Interviewer: The target is a helix-turn-helix transcriptional regulator from Betaproteobacteria: METLTAAELLAALGHESRLSIFRLLVEAGPAGVTASAIGEGLGMAPATLSFHLAHLSRVGLIQGRKEGRFIRYATDYAAMDDLLAFLTRNCCQGSGDCLPRTRAADSIAKRRGSLQKTASRPGTPLTSETETP

The starting antibody Fv, numbered sequentially along each chain, is: VH: DVQLQESGPSLVKPSQTLSLTCSVTGDSIKDDVSSWIRKFPGNRLEYMGFVLSPRVIQYNPSLKSRISITRDTSKNQYYLDLNSVTTEDTATYYCANTNKDYWGQGTLVTVSA VL: DIVLTQSPATLSVTPGNSVSLSCRASQSISDNLHWYQQKSHESPRLLIKYATTLESGIPSRFSGSGSGTDFTLSINSVETEDFGMYFCQQKTESSRTFGGGTKLEIK

The two are predicted to dock like this:
Amino acid sequence: METLTAAELLAALGHESRLSIFRLLVEAGPAGVTASAIGEGLGMAPATLSFHLAHLSRVGLIQGRKEGRFIRYATDYAAMDDLLAFLTRNCCQGSGDCLPRTRAADSIAKRRGSLQKTASRPGTPLTSETETP
Amino acid sequence: DVQLQESGPSLVKPSQTLSLTCSVTGDSIKDDVSSWIRKFPGNRLEYMGFVLSPRVIQYNPSLKSRISITRDTSKNQYYLDLNSVTTEDTATYYCANTNKDYWGQGTLVTVSA
Amino acid sequence: DIVLTQSPATLSVTPGNSVSLSCRASQSISDNLHWYQQKSHESPRLLIKYATTLESGIPSRFSGSGSGTDFTLSINSVETEDFGMYFCQQKTESSRTFGGGTKLEIK
Repeated sequence: METLTAAELLAALGHESRLSIFRLLVEAGPAGVTASAIGEGLGMAPATLSFHLAHLSRVGLIQGRKEGRFIRYATDYAAMDDLLAFLTRNCCQGSGDCLPRTRAADSIAKRRGSLQKTASRPGTPLTSETETP
Repeated sequence: DVQLQESGPSLVKPSQTLSLTCSVTGDSIKDDVSSWIRKFPGNRLEYMGFVLSPRVIQYNPSLKSRISITRDTSKNQYYLDLNSVTTEDTATYYCANTNKDYWGQGTLVTVSA
Repeated sequence: DIVLTQSPATLSVTPGNSVSLSCRASQSISDNLHWYQQKSHESPRLLIKYATTLESGIPSRFSGSGSGTDFTLSINSVETEDFGMYFCQQKTESSRTFGGGTKLEIK
């Protein structure tokens, strides 16, 4: 990822409304959310929402899919991952040791899939598991 | 046609947990807003909260320490749990999809010793 | 912490006359104001969204106006099925609140 591209993505996220939309879509997952449901969830008027969705889509942070007369939006997780990687690459003179969460990620790479998830209760937003209630 | 129907106890004792179920037919609750609203005696409405996905949740700040809204998309149902109720929680409880303006008929819950 | 104040609390009207219901917000909410009707023994029904947009299936005798802090629901030529409670609502990312309601009753 080039610095100019990263700057464009960060500038798009540097707006309160666009950040709220992006965070909602990140949390909603890859299946995505219709424009009307995003607006209802954020209490955002349709014209304002459309303006910000167009900006986020143009820079490649989200993608829309037509479903009949509706558009469903989802985060571009690959673009998000690339941005995060750009921000953290070669940190700490290439060691990575100064990032506490990066140290947790390095530990996961050493431990092949022994992650314990706490069982989620319905109504507690505390896991990344796609659970029912 | 879309239908929402509340079910649960009509009488709850103080300090207990009020638990209600919303059963939805004719539309999927997946990837849409699932809300709870209540009407107090005296016709005051209060928006209690919604869930849009497992992690996209809004609770009324006055209820945030006591409220939980959860979903079971395989049953097309969602739930309200309100802990530590008092007589001030006596109200008619509605489930609703406020994105599409679909409402249940409401269920009266009385909190009384 | 947005408070919506509805006035009057009760409005008596003879069918065929026109009325206006007021909703005032404690701070500017732009056009983010919605109107609901609730008749006796019925669930609430959305009438107007975003201050002025009439919901599909709602009679054209209903209209909304205003922006910022002062909002009005107008009913031209009130019909007998219009009697009941009317609530304004605001929506934000962090909160959703209803006004105290106006009861529309037969004079």

Designer: The structures are computed, not measured, so every effect on binding is a prediction.

Interviewer: What happens with heavy D32S/V33K?

Designer: The pair is expected to reduce affinity sharply, and no reliable pose emerges. In CDR-H1, heavy D32 grazes target A37 and heavy V33 rests against target E40. Lysine might complement that glutamate yet be too long to fit, though either change could be responsible. The starting design remains the baseline.

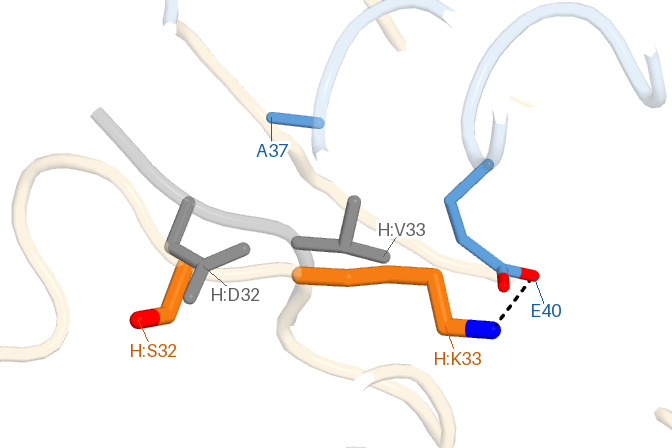
Heavy D32S/V33K beside target A37 and E40, with old side chains gray, new ones orange and target residues blue. These views use one predicted model apiece and draw its polar contacts as dashes; the description keeps to bonds found in a majority of the models.

Interviewer: And heavy L52V, in CDR-H2?

Designer: A large drop in affinity is expected, with no dependable pose. The leucine lies against target L24 and V33, a hydrophobic patch that the shorter, beta-branched valine may fit poorly.

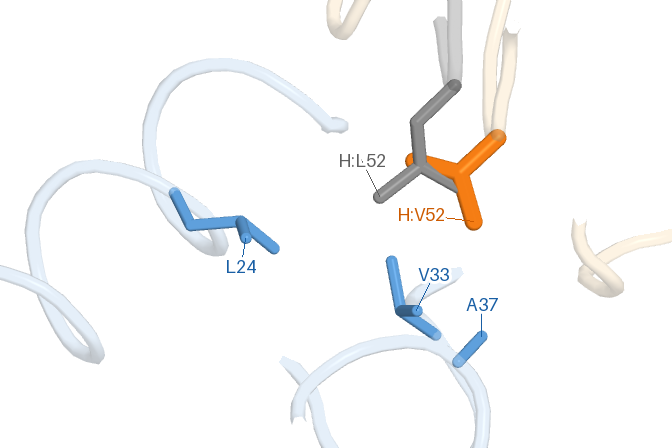
Heavy L52V with target L24, V33 and A37.

Interviewer: How about heavy F50Y/S53R, in the same loop?

Designer: This too is expected to reduce affinity greatly, leaving the pose uncertain. Heavy F50 sits against target G41, and heavy S53 against target A28. Such small residues allow a close approach, so an added hydroxyl or a bulky arginine could crowd the fit.

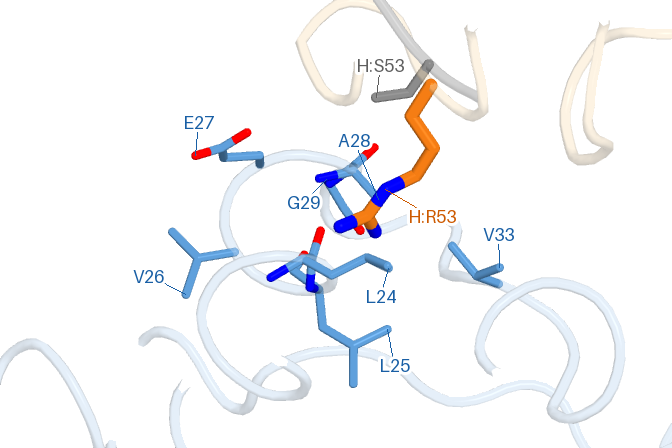
Heavy S53R, overlaid on the earlier pose, near target L24, E27 and A28.

Interviewer: What does light R96N do?

Designer: It is expected to reduce affinity severely, and the model finds no convincing pose. This CDR-L3 arginine forms a salt bridge with target E40 and hydrogen bonds to the backbone of target E40 and G41. Asparagine has neither its charge nor its reach, which probably explains the loss.

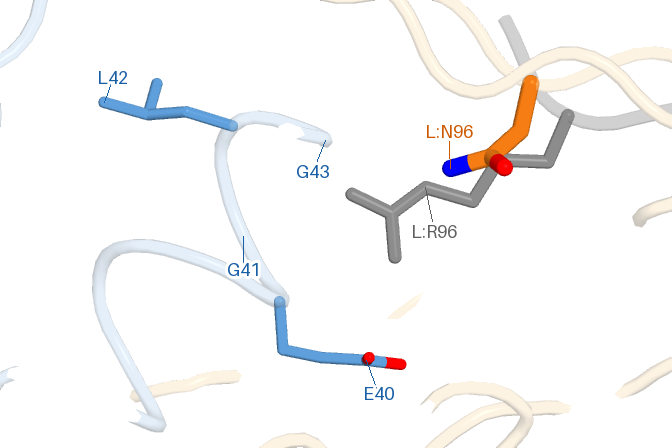
Light R96N beside target E40, G41, L42 and G43.

Interviewer: And heavy R55K, which keeps the charge?

Designer: A steep fall in affinity is expected, again without a trustworthy pose. This CDR-H2 arginine only brushes target E27, so the contacts don't explain the result.

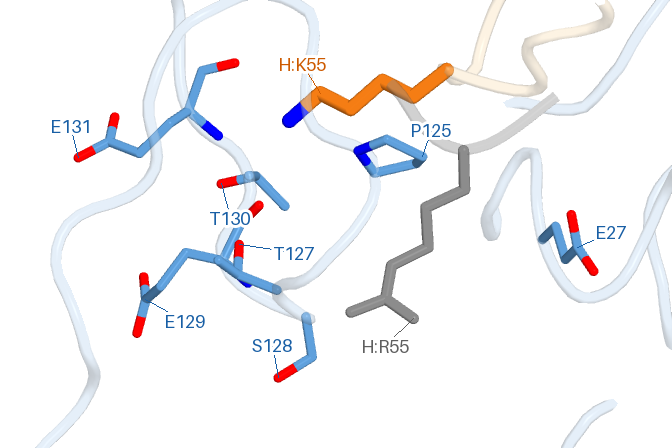
Heavy R55K, overlaid on the earlier pose, with target E27 and C-terminal residues including E129 and E131.

Interviewer: What comes of heavy F50M/L52Y?

Designer: Together they are expected to reduce affinity markedly, with no settled pose. Flexible methionine replaces the flat ring against target G41, while a larger, more polar tyrosine replaces the leucine against target L24 and V33. Either could spoil the packing.

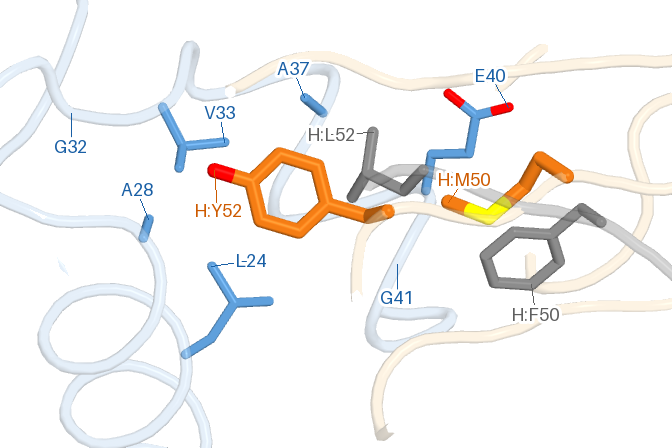
Heavy F50M/L52Y with target L24, V33, A37 and G41.

Interviewer: And light D31F/T92V?

Designer: Affinity is expected to drop a long way, and no pose is credible. Light D31 in CDR-L1 skims target A45, and light T92 in CDR-L3 skims target L42. Both become hydrophobic, but such faint contacts offer little explanation. The baseline is still the starting design.

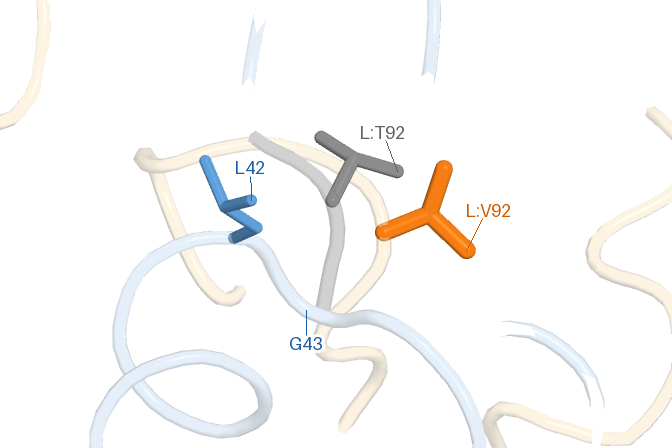
Light T92V, overlaid on the earlier pose, beside target L42 and G43.

Interviewer: What about heavy R55H with light Y50W?

Designer: That combination is expected to enhance affinity and becomes the baseline. The histidine, like the arginine, just grazes target E27. In CDR-L2, tryptophan keeps the tyrosine's packing against target M44, A45 and P46 and extends it to G43. It gives up a hydrogen bond to the target M44 backbone, and light N32 loses one to the target G43 backbone. The broader ring may compensate, but this round can't apportion credit.

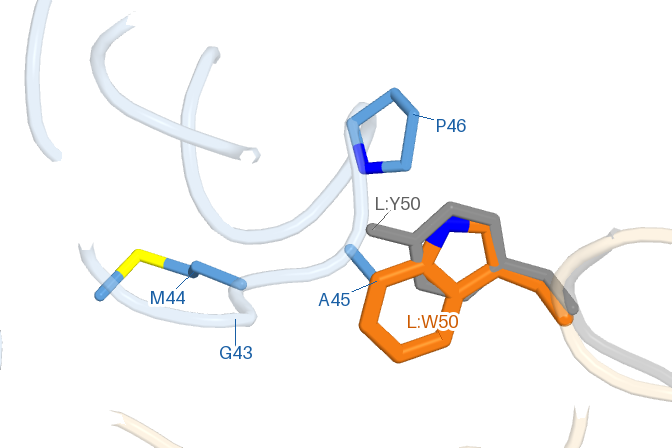
Light Y50W against target G43, M44, A45 and P46.

Interviewer: On that baseline, what does heavy T98F do?

Designer: It is expected to reduce affinity, so it is dropped. The CDR-H3 threonine hydrogen bonds to target E40, whereas phenylalanine has no hydroxyl and hardly meets it. Light N32 regains its bond to target G43, apparently not enough to compensate.

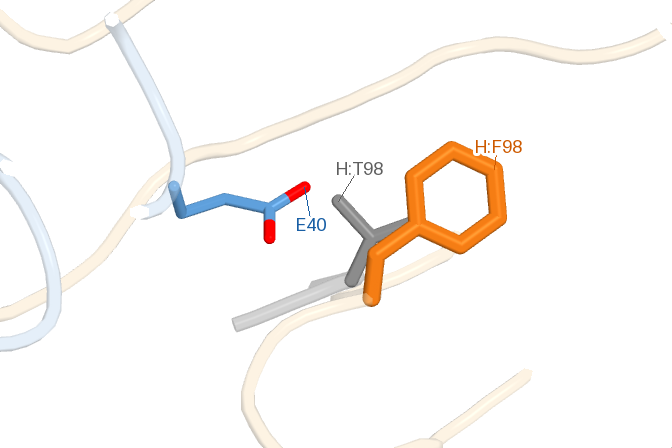
Heavy T98F beside target E40.

Interviewer: And light W50E?

Designer: The expectation is much reduced affinity, with no reliable pose, so tryptophan stays. Its ring covers the largely nonpolar target loop from G43 to P46. Glutamate offers less surface and a charge that is probably costly to bury there.

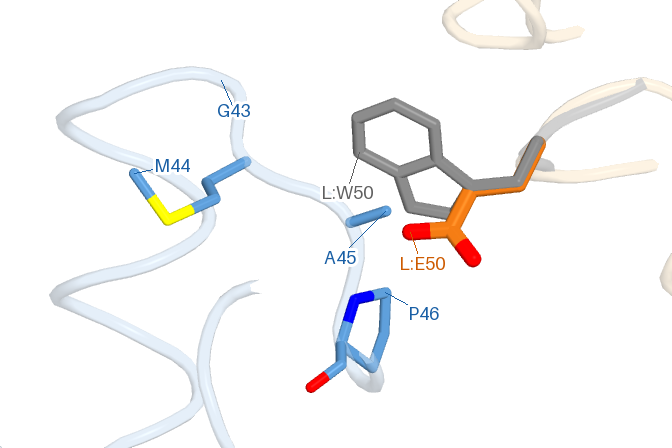
Light W50E, overlaid on the earlier pose, with target G43, M44, A45 and P46.

Interviewer: How does heavy Q58R fare?

Designer: This change is expected to enhance affinity, and it joins the baseline. The CDR-H2 glutamine has no lasting target contact, but arginine reaches target E27 and forms a salt bridge. That seems to outweigh the packing lost between heavy S53 and target A28, and between heavy N99 and target S36.

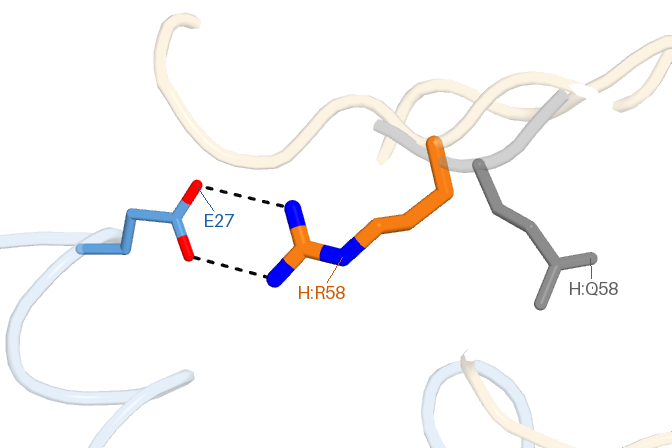
Heavy Q58R with target E27.

Interviewer: What about heavy L52A?

Designer: Reduced affinity is expected, and leucine stays. Alanine loses target L24 and scarcely reaches target V33. Elsewhere, heavy D31 gains contacts with target T34 and F70, but heavy N99 loses its hydrogen bond to target S36, light W50 leaves target G43, and heavy K30 nears the similarly charged target R72. Lost hydrophobic packing is a plausible cause, though size alone can't explain why valine fares worse than alanine.

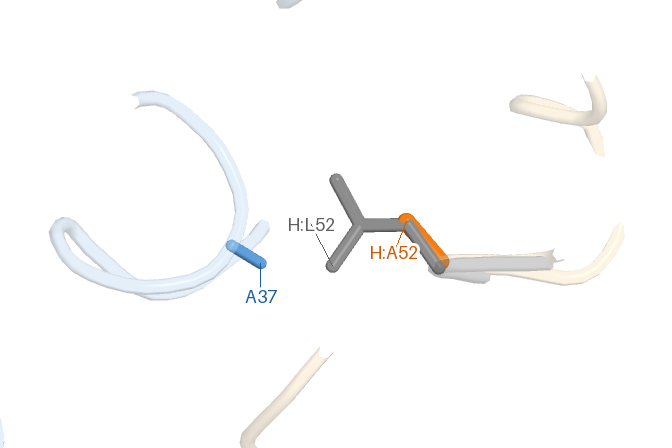
Heavy L52A near target A37, with the old binder overlaid on the new pose.

Interviewer: And going back to tyrosine with light W50Y?

Designer: Affinity is expected to stay about the same, so the baseline keeps tryptophan. Both rings cover target G43, M44 and A45. Tyrosine adds packing against target P46 and the hydrogen bond to the target M44 backbone, while heavy H55 settles against target E27. Either ring seems to serve, which cautions against crediting tryptophan for the earlier gain.

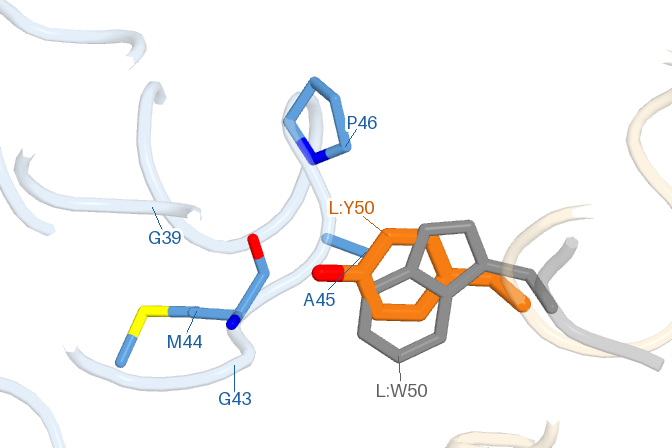
Light W50Y with target G43, M44, A45 and P46.

Interviewer: What happens with heavy T98S/N99P?

Designer: These changes are expected to enhance affinity, and both enter the baseline. Serine keeps the hydrogen bond to target E40 and also packs against it. Proline gives up asparagine's hydrogen bond to target S36 and its packing against target E40, only brushing both. Heavy D31 gains packing with target T34, while heavy K30 approaches target R72. Proline may stiffen CDR-H3 helpfully, but neither change is tested alone.

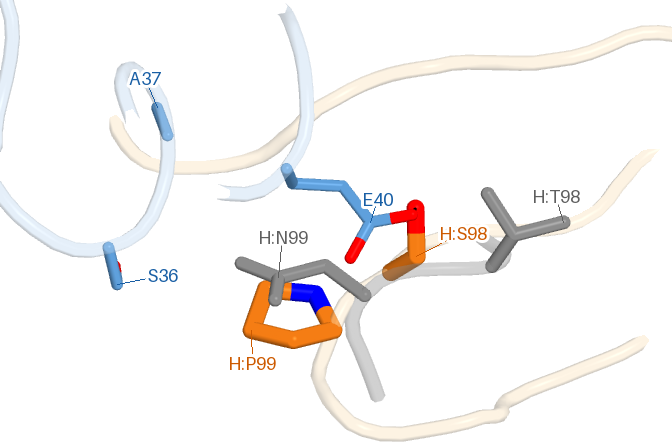
Heavy T98S/N99P beside target S36, A37 and E40.

Interviewer: And heavy F50T with light E93I?

Designer: They are expected to reduce affinity substantially and are not kept. Isoleucine lies against target L42, as the glutamate does. Threonine loses the phenylalanine's contact with target G41, and heavy L52 shifts from target V33 to G41. The missing ring is the likelier cause, though the pairing leaves that unproven.

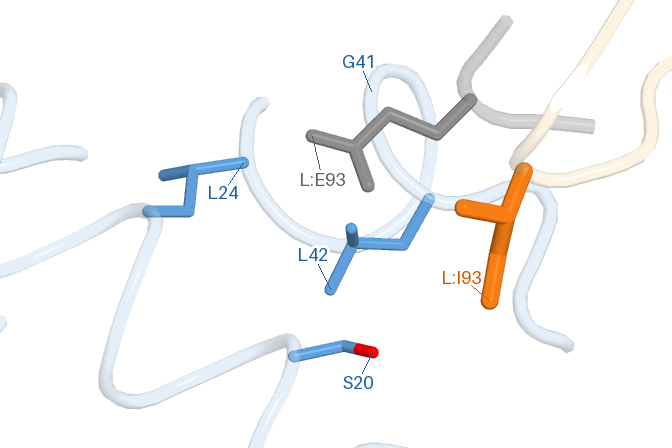
Light E93I with target S20, L24, G41 and L42.

Interviewer: Which design comes out best overall?

Designer: The one carrying heavy R55H/Q58R/T98S/N99P and light Y50W. It has a confident modelled interface and is expected to enhance affinity greatly over the start.

Its sequence is: VH: DVQLQESGPSLVKPSQTLSLTCSVTGDSIKDDVSSWIRKFPGNRLEYMGFVLSPHVIRYNPSLKSRISITRDTSKNQYYLDLNSVTTEDTATYYCANSPKDYWGQGTLVTVSA VL: DIVLTQSPATLSVTPGNSVSLSCRASQSISDNLHWYQQKSHESPRLLIKWATTLESGIPSRFSGSGSGTDFTLSINSVETEDFGMYFCQQKTESSRTFGGGTKLEIK

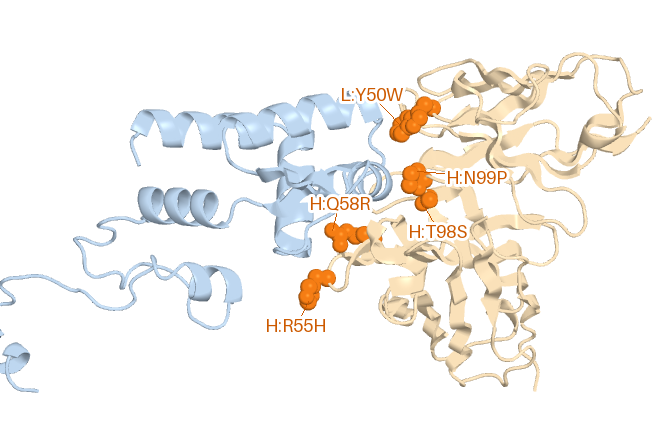
The final complex, with the target pale blue, the binder pale orange and side chains that differ from the start as orange spheres.

Interviewer: So what does this target want from a binder?

Designer: The predictions favor surrounding target E40 with positive charges at light K91 and R96 and a small hydroxyl side chain at heavy 98. They also favor salt bridges from heavy R58 to target E27 and from heavy D31 to target R72.

For packing, they favor tryptophan or tyrosine at light 50 over the target G43 loop, and leucine at heavy 52 against target V33. Heavy F50 against target G41 and heavy V33 against target A37 and E40 look worth keeping, although they are only changed in pairs. Heavy V56, never varied, covers target L24, E27 and A28.

They argue against shrinking heavy L52, removing the charge at light 96, or placing glutamate at light 50, phenylalanine at heavy 98 or lysine at heavy 55.